A phenylalanine in a loop, with a lysine and several strand isoleucines nearby, is the most distinctive residue of this site. The target is a PLAT domain-containing protein from Bacteroidota, possibly just one domain of it, and the binder is a nanobody. All structures here are predicted, and every verdict on binding is computed from them rather than measured.

Target sequence: MIIRFFDHENPTEYKKVINLKVQIEGIDGDYVNETITAFTDSIAIPVKVTEDITSFKLIINGNDQDDTNDNEDVFDLNYIREDVFVSRSCGYKTLYYDVTTSLINDNDNWIRSIETVKDPQDILNQNSDHVKIFH

Starting nanobody: QVQLVESGGGLVQPGGSLRLSCVDSRSIIRNAVKNWYRQAPGKERELVAALAKDGDTRYADSVKGRFTISRDNAKNTVYLQMRDLKPEDTAVYYCNLFLGRVFADDPWGQGTQVTVSS

Computed backbone of the complex, before any changes:
Amino acid sequence: MIIRFFDHENPTEYKKVINLKVQIEGIDGDYVNETITAFTDSIAIPVKVTEDITSFKLIINGNDQDDTNDNEDVFDLNYIREDVFVSRSCGYKTLYYDVTTSLINDNDNWIRSIETVKDPQDILNQNSDHVKIFH
Amino acid sequence: QVQLVESGGGLVQPGGSLRLSCVDSRSIIRNAVKNWYRQAPGKERELVAALAKDGDTRYADSVKGRFTISRDNAKNTVYLQMRDLKPEDTAVYYCNLFLGRVFADDPWGQGTQVTVSS
């Protein structure tokens, strides 16, 4: 899945995130598999292949050293999964249909809004953007 | 595997200058976000400078105007030019390349020590 970052004040303009951490909710509800990214306007992020929901935590902390929750946002990705047979040698791949996003509002969001690029939005490959984040 | 090798650290007096280098054996720096981090004893690793794929730069507030990140694509090298060094700049400096994929093993170097003694 490709996420693109935009300027909330200028919604047609890309706006890079700085020092982004990304976490995915694990089986026990804890967020795991974090990574650190720096100064980018796009990321490629995995979507769960065994569940109908993937929950992401996005954490920014540029140069402020402020560890308040206003640097963290959580959003849910909901979808319909379909396993498609490719070949006997390649087996199956997972396709995602009717993708929707839900930003968890905690009053301290650094993310102003999230939307899909298309309606309906599918994730069939990584050749184009799927989700827009405005901040 | 990817190898990043930092060099150019050392002991310097306050107000001095150093240039750090980071060499990437894969020749992929033009397609990556190039980062310098530092870690002082007992502190978390912090972003010092970043050079985006499109050439935009970003610096930590504590180093703005003193540090400059740059690259030489032909030499597969990322630089950090440090000027007007202060005791609080003492840390291990790491370079890192981000290739755009979250939860991939992004390459890290082993770091180079910078010590600014008063």

Numbering is sequential along each chain, not by an antibody scheme. All substitutions are in the binder, and target residues are labelled as such. Each trial modifies the best design so far and is judged against it.

## Trial 1

In CDR3, L99 has no steady contact, while F103 lies against target V22, Q23, I24, N33, E34 and P46. What do L99→G and F103→W do?

Result: The pair is predicted to be harmless but no real gain, and is not kept. W103 hydrogen-bonds to the backbone of target V22 and N33 and reaches target I45 and F56. Why these additions bring no advantage is unclear.

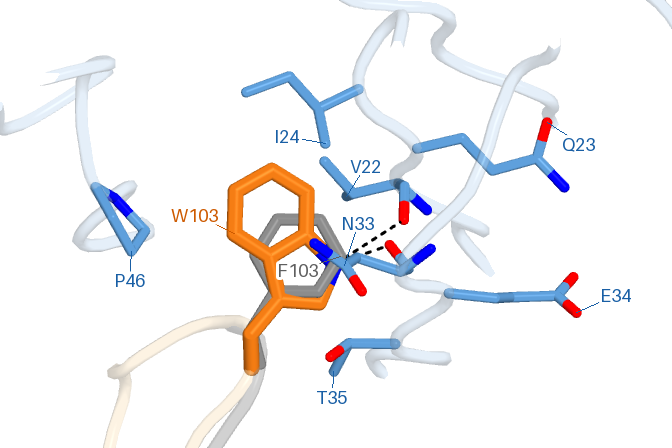
F103→W near target V22, I24 and N33, with the old side chain gray, the new one orange and target residues blue. Here and below, any dashes link polar atoms that lie close in one sampled model; the description keeps to bonds found in a majority of the models.

## Trial 2

V102 in CDR3 touches target V22, T35, I43 and I45, and its backbone hydrogen-bonds to that of target A44. What follows from V102→T with F103→L, its neighbour beside target I24?

Result: The modelled interface deteriorates sharply, leaving no reliable pose. Threonine puts a hydroxyl among mostly nonpolar residues and leucine gives up the ring, so either could be responsible.

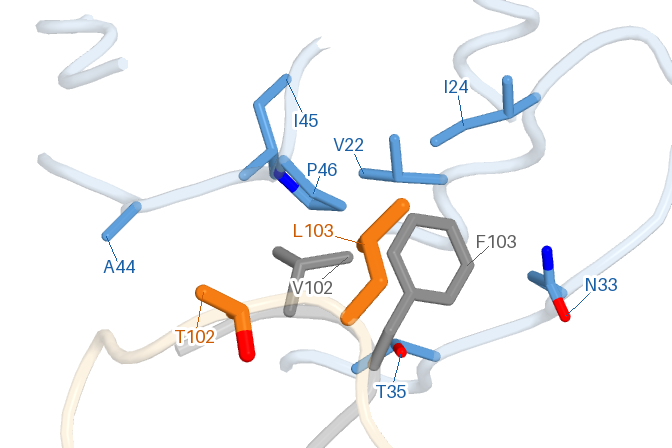
F103→L and V102→T with target V22, I24 and I45.

## Trial 3

F98 in CDR3 rests on target T37 and I43. How does F98→L fare with V102→T, also beside target I43?

Result: This pair is predicted to be very harmful, and the binder cannot be placed with confidence. V102→T is shared with trial 2, making it a suspect, though F98→L may also contribute.

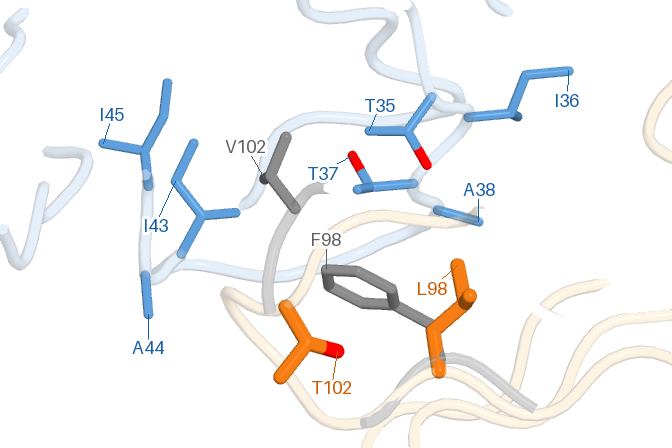
V102→T and F98→L, laid onto the earlier pose, with target T37, I43 and I45.

## Trial 4

V33 in CDR1 and A52 in CDR2 both touch target F39, and A52 also meets target K16. What about V33→Y with A52→G?

Result: The modelled interface deteriorates greatly, with no dependable pose. Tyrosine may crowd target F39, while glycine removes a methyl group that lay against it.

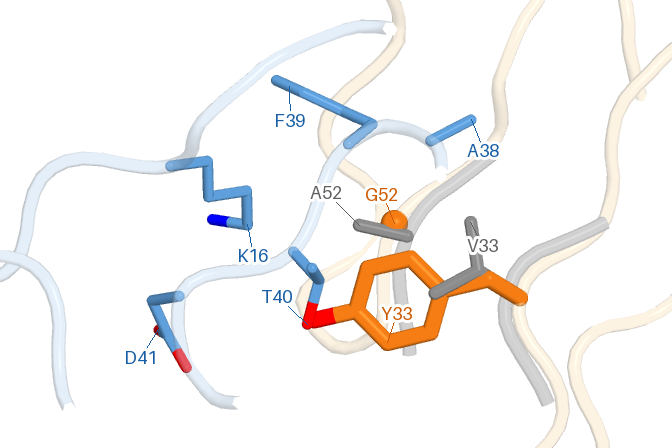
V33→Y and A52→G, laid onto the earlier pose, with target K16 and F39.

## Trial 5

F98 contacts target T37 and I43, whereas D106 in CDR3 has no lasting partner. What happens with F98→M and D106→S?

Result: Predicted harm is severe, and the pose becomes uncertain. Flexible methionine may be a poor replacement for a flat ring, although D106 could help shape the loop.

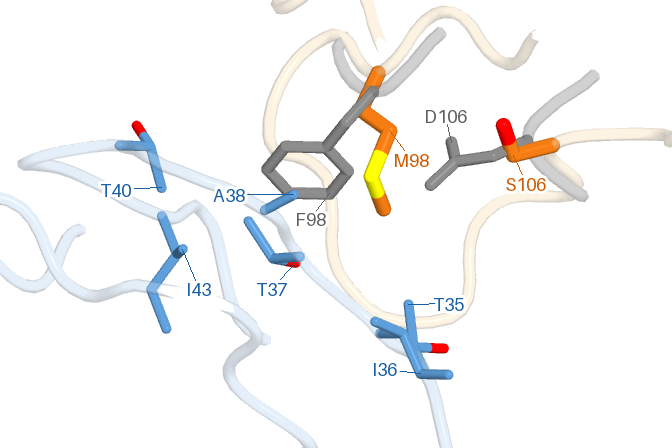
F98→M and D106→S with target T37 and I43.

## Trial 6

D54 in CDR2 forms a salt bridge with target K16, and V102 sits against target I43 and I45. What do D54→P and V102→L do?

Result: The modelled interface deteriorates so far that no convincing pose remains. Proline removes the charge and constrains the backbone, and leucine may be too long for valine's space.

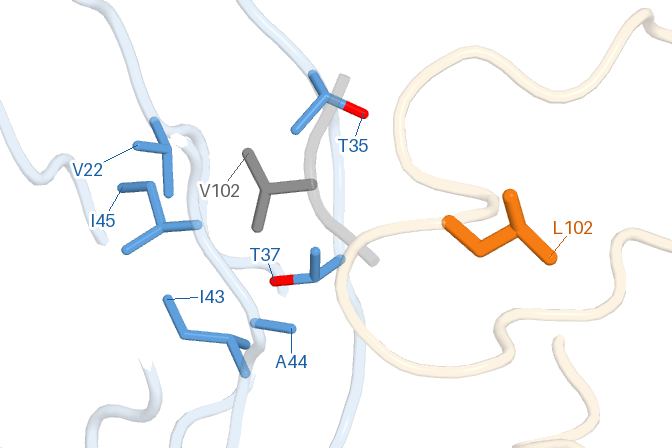
V102→L, laid onto the earlier pose, with target V22, I43 and I45.

## Trial 7

N35 in CDR1 grazes target A38, and R58 in CDR2 lies against target I18 and F39. How do N35→S and R58→Y fare?

Result: The modelled interface improves, and both substitutions are carried forward. Y58 keeps the arginine's partners and hydrogen-bonds to the backbone of target G62, while S35 still only grazes target A38. A ring plausibly suits these nonpolar partners better than a charged chain, but neither change is tested alone.

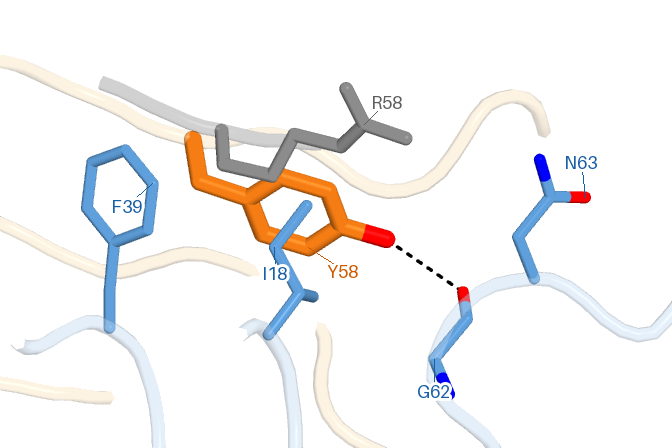
R58→Y with target I18, F39 and G62.

## Trial 8

Y58 touches target I18, F39 and G62, and F98 touches target T37 and I43. What follows from Y58→L with F98→W?

Result: The pair is predicted to be harmful. W98 additionally reaches target T40, but L58 lacks the hydrogen bond to target G62, and the binder's framework Y37 loses target I36. The lost tyrosine or the bulkier ring could account for this.

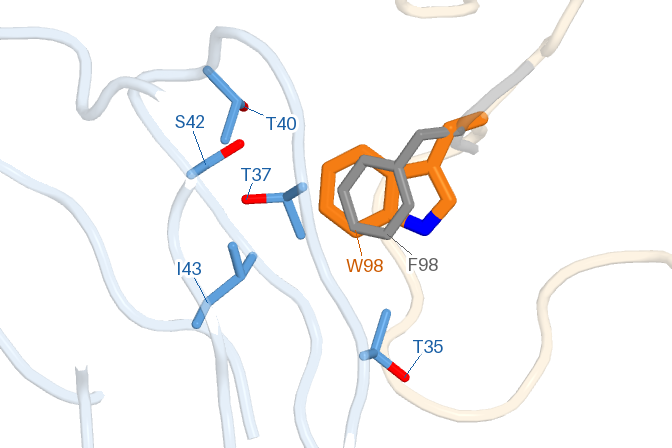
F98→W with target T37, T40 and I43.

## Trial 9

D54 pairs with target K16 but is also near the like-charged target D41, while F98 rests on target T37 and I43. What about D54→S with F98→P?

Result: The modelled interface deteriorates drastically, with no trustworthy placement. Any relief of repulsion is probably outweighed by losing the salt bridge or the ring, and proline may distort CDR3.

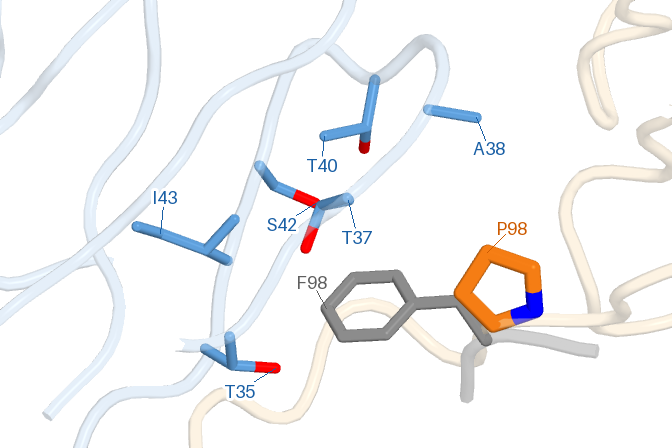
F98→P with target T37 and I43.

## Trial 10

Y58 lies on target I18 and F39, and F103 on the patch around target V22, I24 and P46. What do Y58→G and F103→G do?

Result: They are predicted to be very harmful, and no clear pose emerges. Stripping both rings probably removes packing at separate parts of the site.

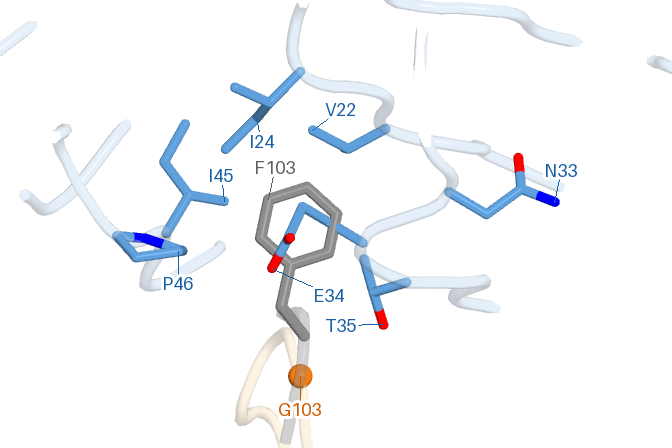
F103→G with target V22, I24 and P46.

## Trial 11

V33 touches target F39, and F98 touches target T37 and I43. How does V33→Y fare with F98→W?

Result: The modelled interface deteriorates. Both new rings keep the old partners and reach target T40, to which Y33 hydrogen-bonds. The contacts do not explain the decline, though F98→W also features in the setback of trial 8.

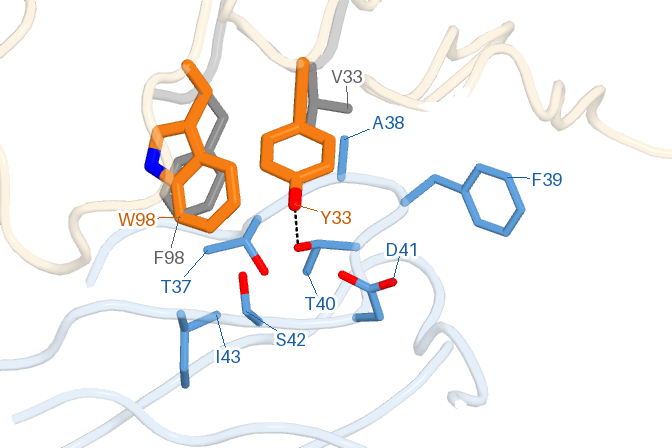
F98→W and V33→Y with target T37, F39 and T40.

## Trial 12

D56 in CDR2 forms a salt bridge with target K16 and touches target F39. What happens when D56→L accompanies F98→L, beside target T37 and I43?

Result: Predicted harm is large, and the binder has no well-defined position. Leucine can replace neither the charge nor the ring, and either loss may matter.

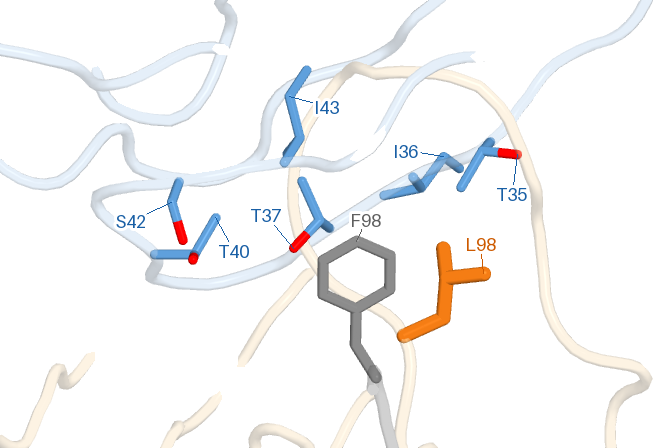
F98→L, laid onto the earlier pose, with target T37 and I43.

## Trial 13

L99 still lacks a steady partner, and F103 still lies around target V22, I24 and P46. What do L99→G and F103→W do alongside S35 and Y58?

Result: The pair is predicted to be helpful, and both are carried forward. W103 hydrogen-bonds to the backbone of target V22 and N33 and extends to target I45 and F56, while F98 gains target T35. Tryptophan's larger ring and NH donor plausibly suit this patch, though G99 may help by changing the loop's shape. The contrast with trial 1 suggests that the benefit depends on the rest of the binder.

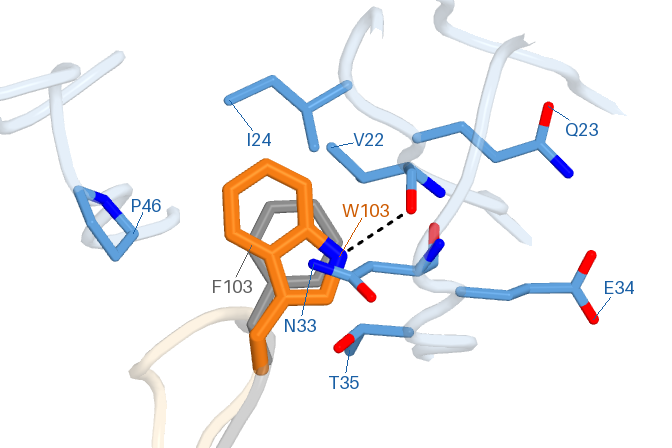
F103→W with target V22, I24 and N33.

## Trial 14

V33 touches target F39, and V102 packs among target V22, T35, I43 and I45. What follows from V33→W with V102→Q?

Result: The modelled interface deteriorates sharply. W33 meets target T40 instead of F39. Q102 only brushes target T35 and loses the backbone bond to target A44, while F98 loses target T35 and I43. A long polar side chain probably fits valine's place poorly, though W33 may also displace the binder.

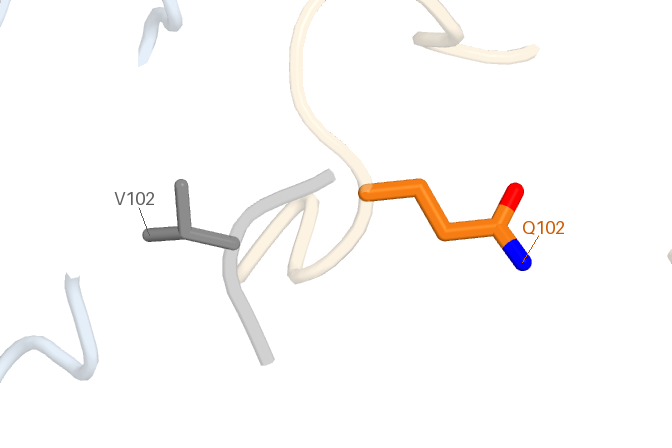
V102→Q, with the old binder laid onto the new pose and no target residue close enough to draw.

## Trial 15

D56 contacts target K16 and F39, and F98 contacts target T35, T37 and I43. How do D56→Q and F98→Y fare?

Result: Together they are predicted to be harmful. Y98 keeps the same partners, but Q56 trades the salt bridge for a hydrogen bond and leaves target F39. That points toward position 56 without clearing the tyrosine.

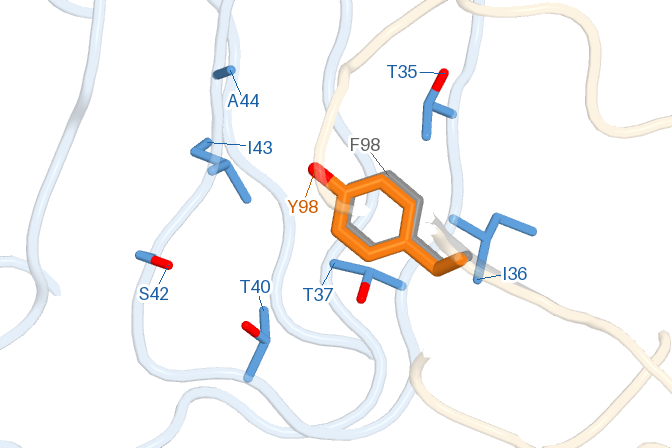
F98→Y with target T35, T37 and I43.

## Trial 16

S35 only grazes target A38, as N96 in CDR3 does target I36. What about S35→A with N96→L?

Result: The modelled interface deteriorates. Both contacts stay marginal, but F98 shifts from target T35 and I43 to target I36 and A38, and V102 loses target V22. The original polar residues may help position CDR3.

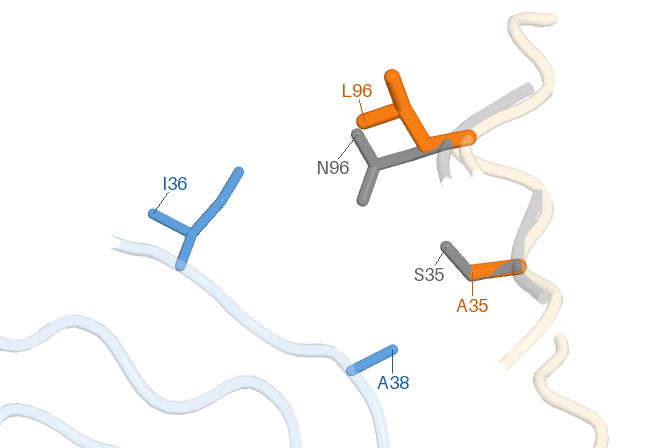
S35→A and N96→L with target I36 and A38.

## Trial 17

Y58 rests on target I18 and F39, and W103 spans the patch including target V22, I24 and F56. What do Y58→E and W103→G do?

Result: The pair is predicted to be severely harmful, leaving no credible pose. Glutamate puts charge against nonpolar residues and glycine vacates the patch, so both are plausible causes.

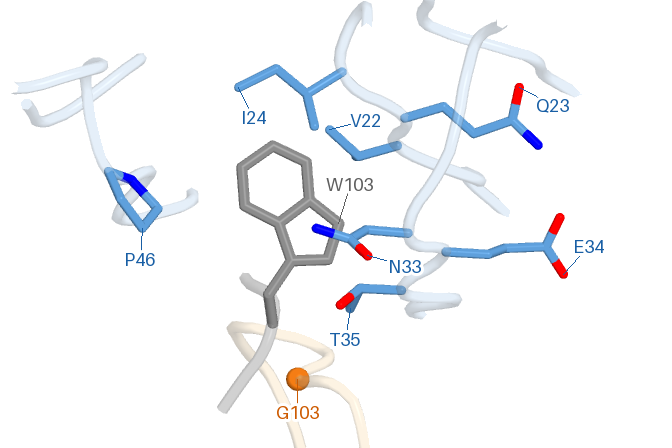
W103→G, laid onto the earlier pose, with target V22, I24 and N33.

## Trial 18

G100 in CDR3 bonds backbone to backbone with target A44, and W103 hydrogen-bonds to target V22, N33 and T35. What happens with G100→V and W103→F?

Result: The modelled interface deteriorates. V100 keeps its backbone bond, but F103 lacks the tryptophan's hydrogen bonds and its contacts with target Q23, E34 and F56. F98 also slips off target T35 and I43. This fits a preference for tryptophan, though valine could be straining the loop.

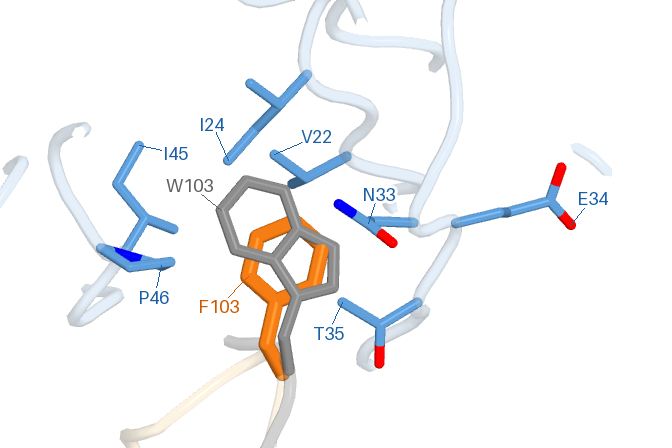
W103→F with target V22, I24 and N33.

## What the target wants

The overall best design comes from trial 13 and carries N35→S, R58→Y, L99→G and F103→W. Its modelled interface is far better than the starting one, and is predicted with moderate confidence.

Final nanobody: QVQLVESGGGLVQPGGSLRLSCVDSRSIIRNAVKSWYRQAPGKERELVAALAKDGDTYYADSVKGRFTISRDNAKNTVYLQMRDLKPEDTAVYYCNLFGGRVWADDPWGQGTQVTVSS

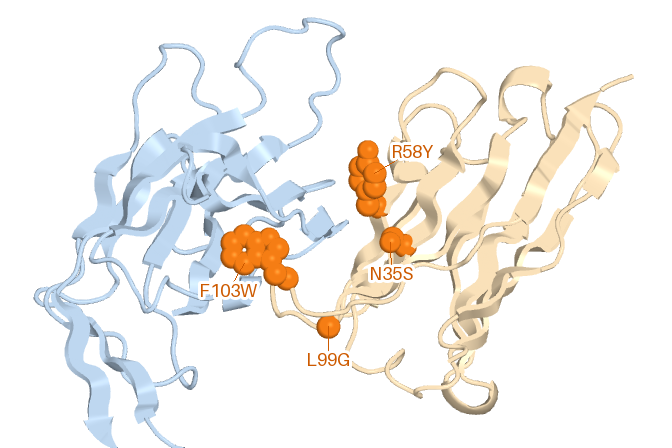
The whole final complex, with the target pale blue, the binder pale orange and side chains that differ from the start as orange spheres.

Because substitutions always come in pairs, preferences at single positions are inferences. In CDR3, the predictions favor tryptophan at 103, packing around target V22, I24 and F56 and hydrogen-bonding to the target backbone. They favor small, nonpolar valine at 102 against target I43 and I45, and phenylalanine at 98 on target T37 and I43. The backbones of G100 and V102 should stay paired with target A44.

Around target F39, the predictions favor compact V33 and A52, with tyrosine at 58 also covering target I18. They favor aspartates at 54 and 56 for target K16, and retaining S35, N96 and G99 despite their minimal contact.

The predictions weigh against bulky rings at 33, polar or longer side chains at 102, losing the rings at 58, 98 or 103, and neutralizing either aspartate beside target K16. Extra bulk at 98 also goes unrewarded, even when it adds contact.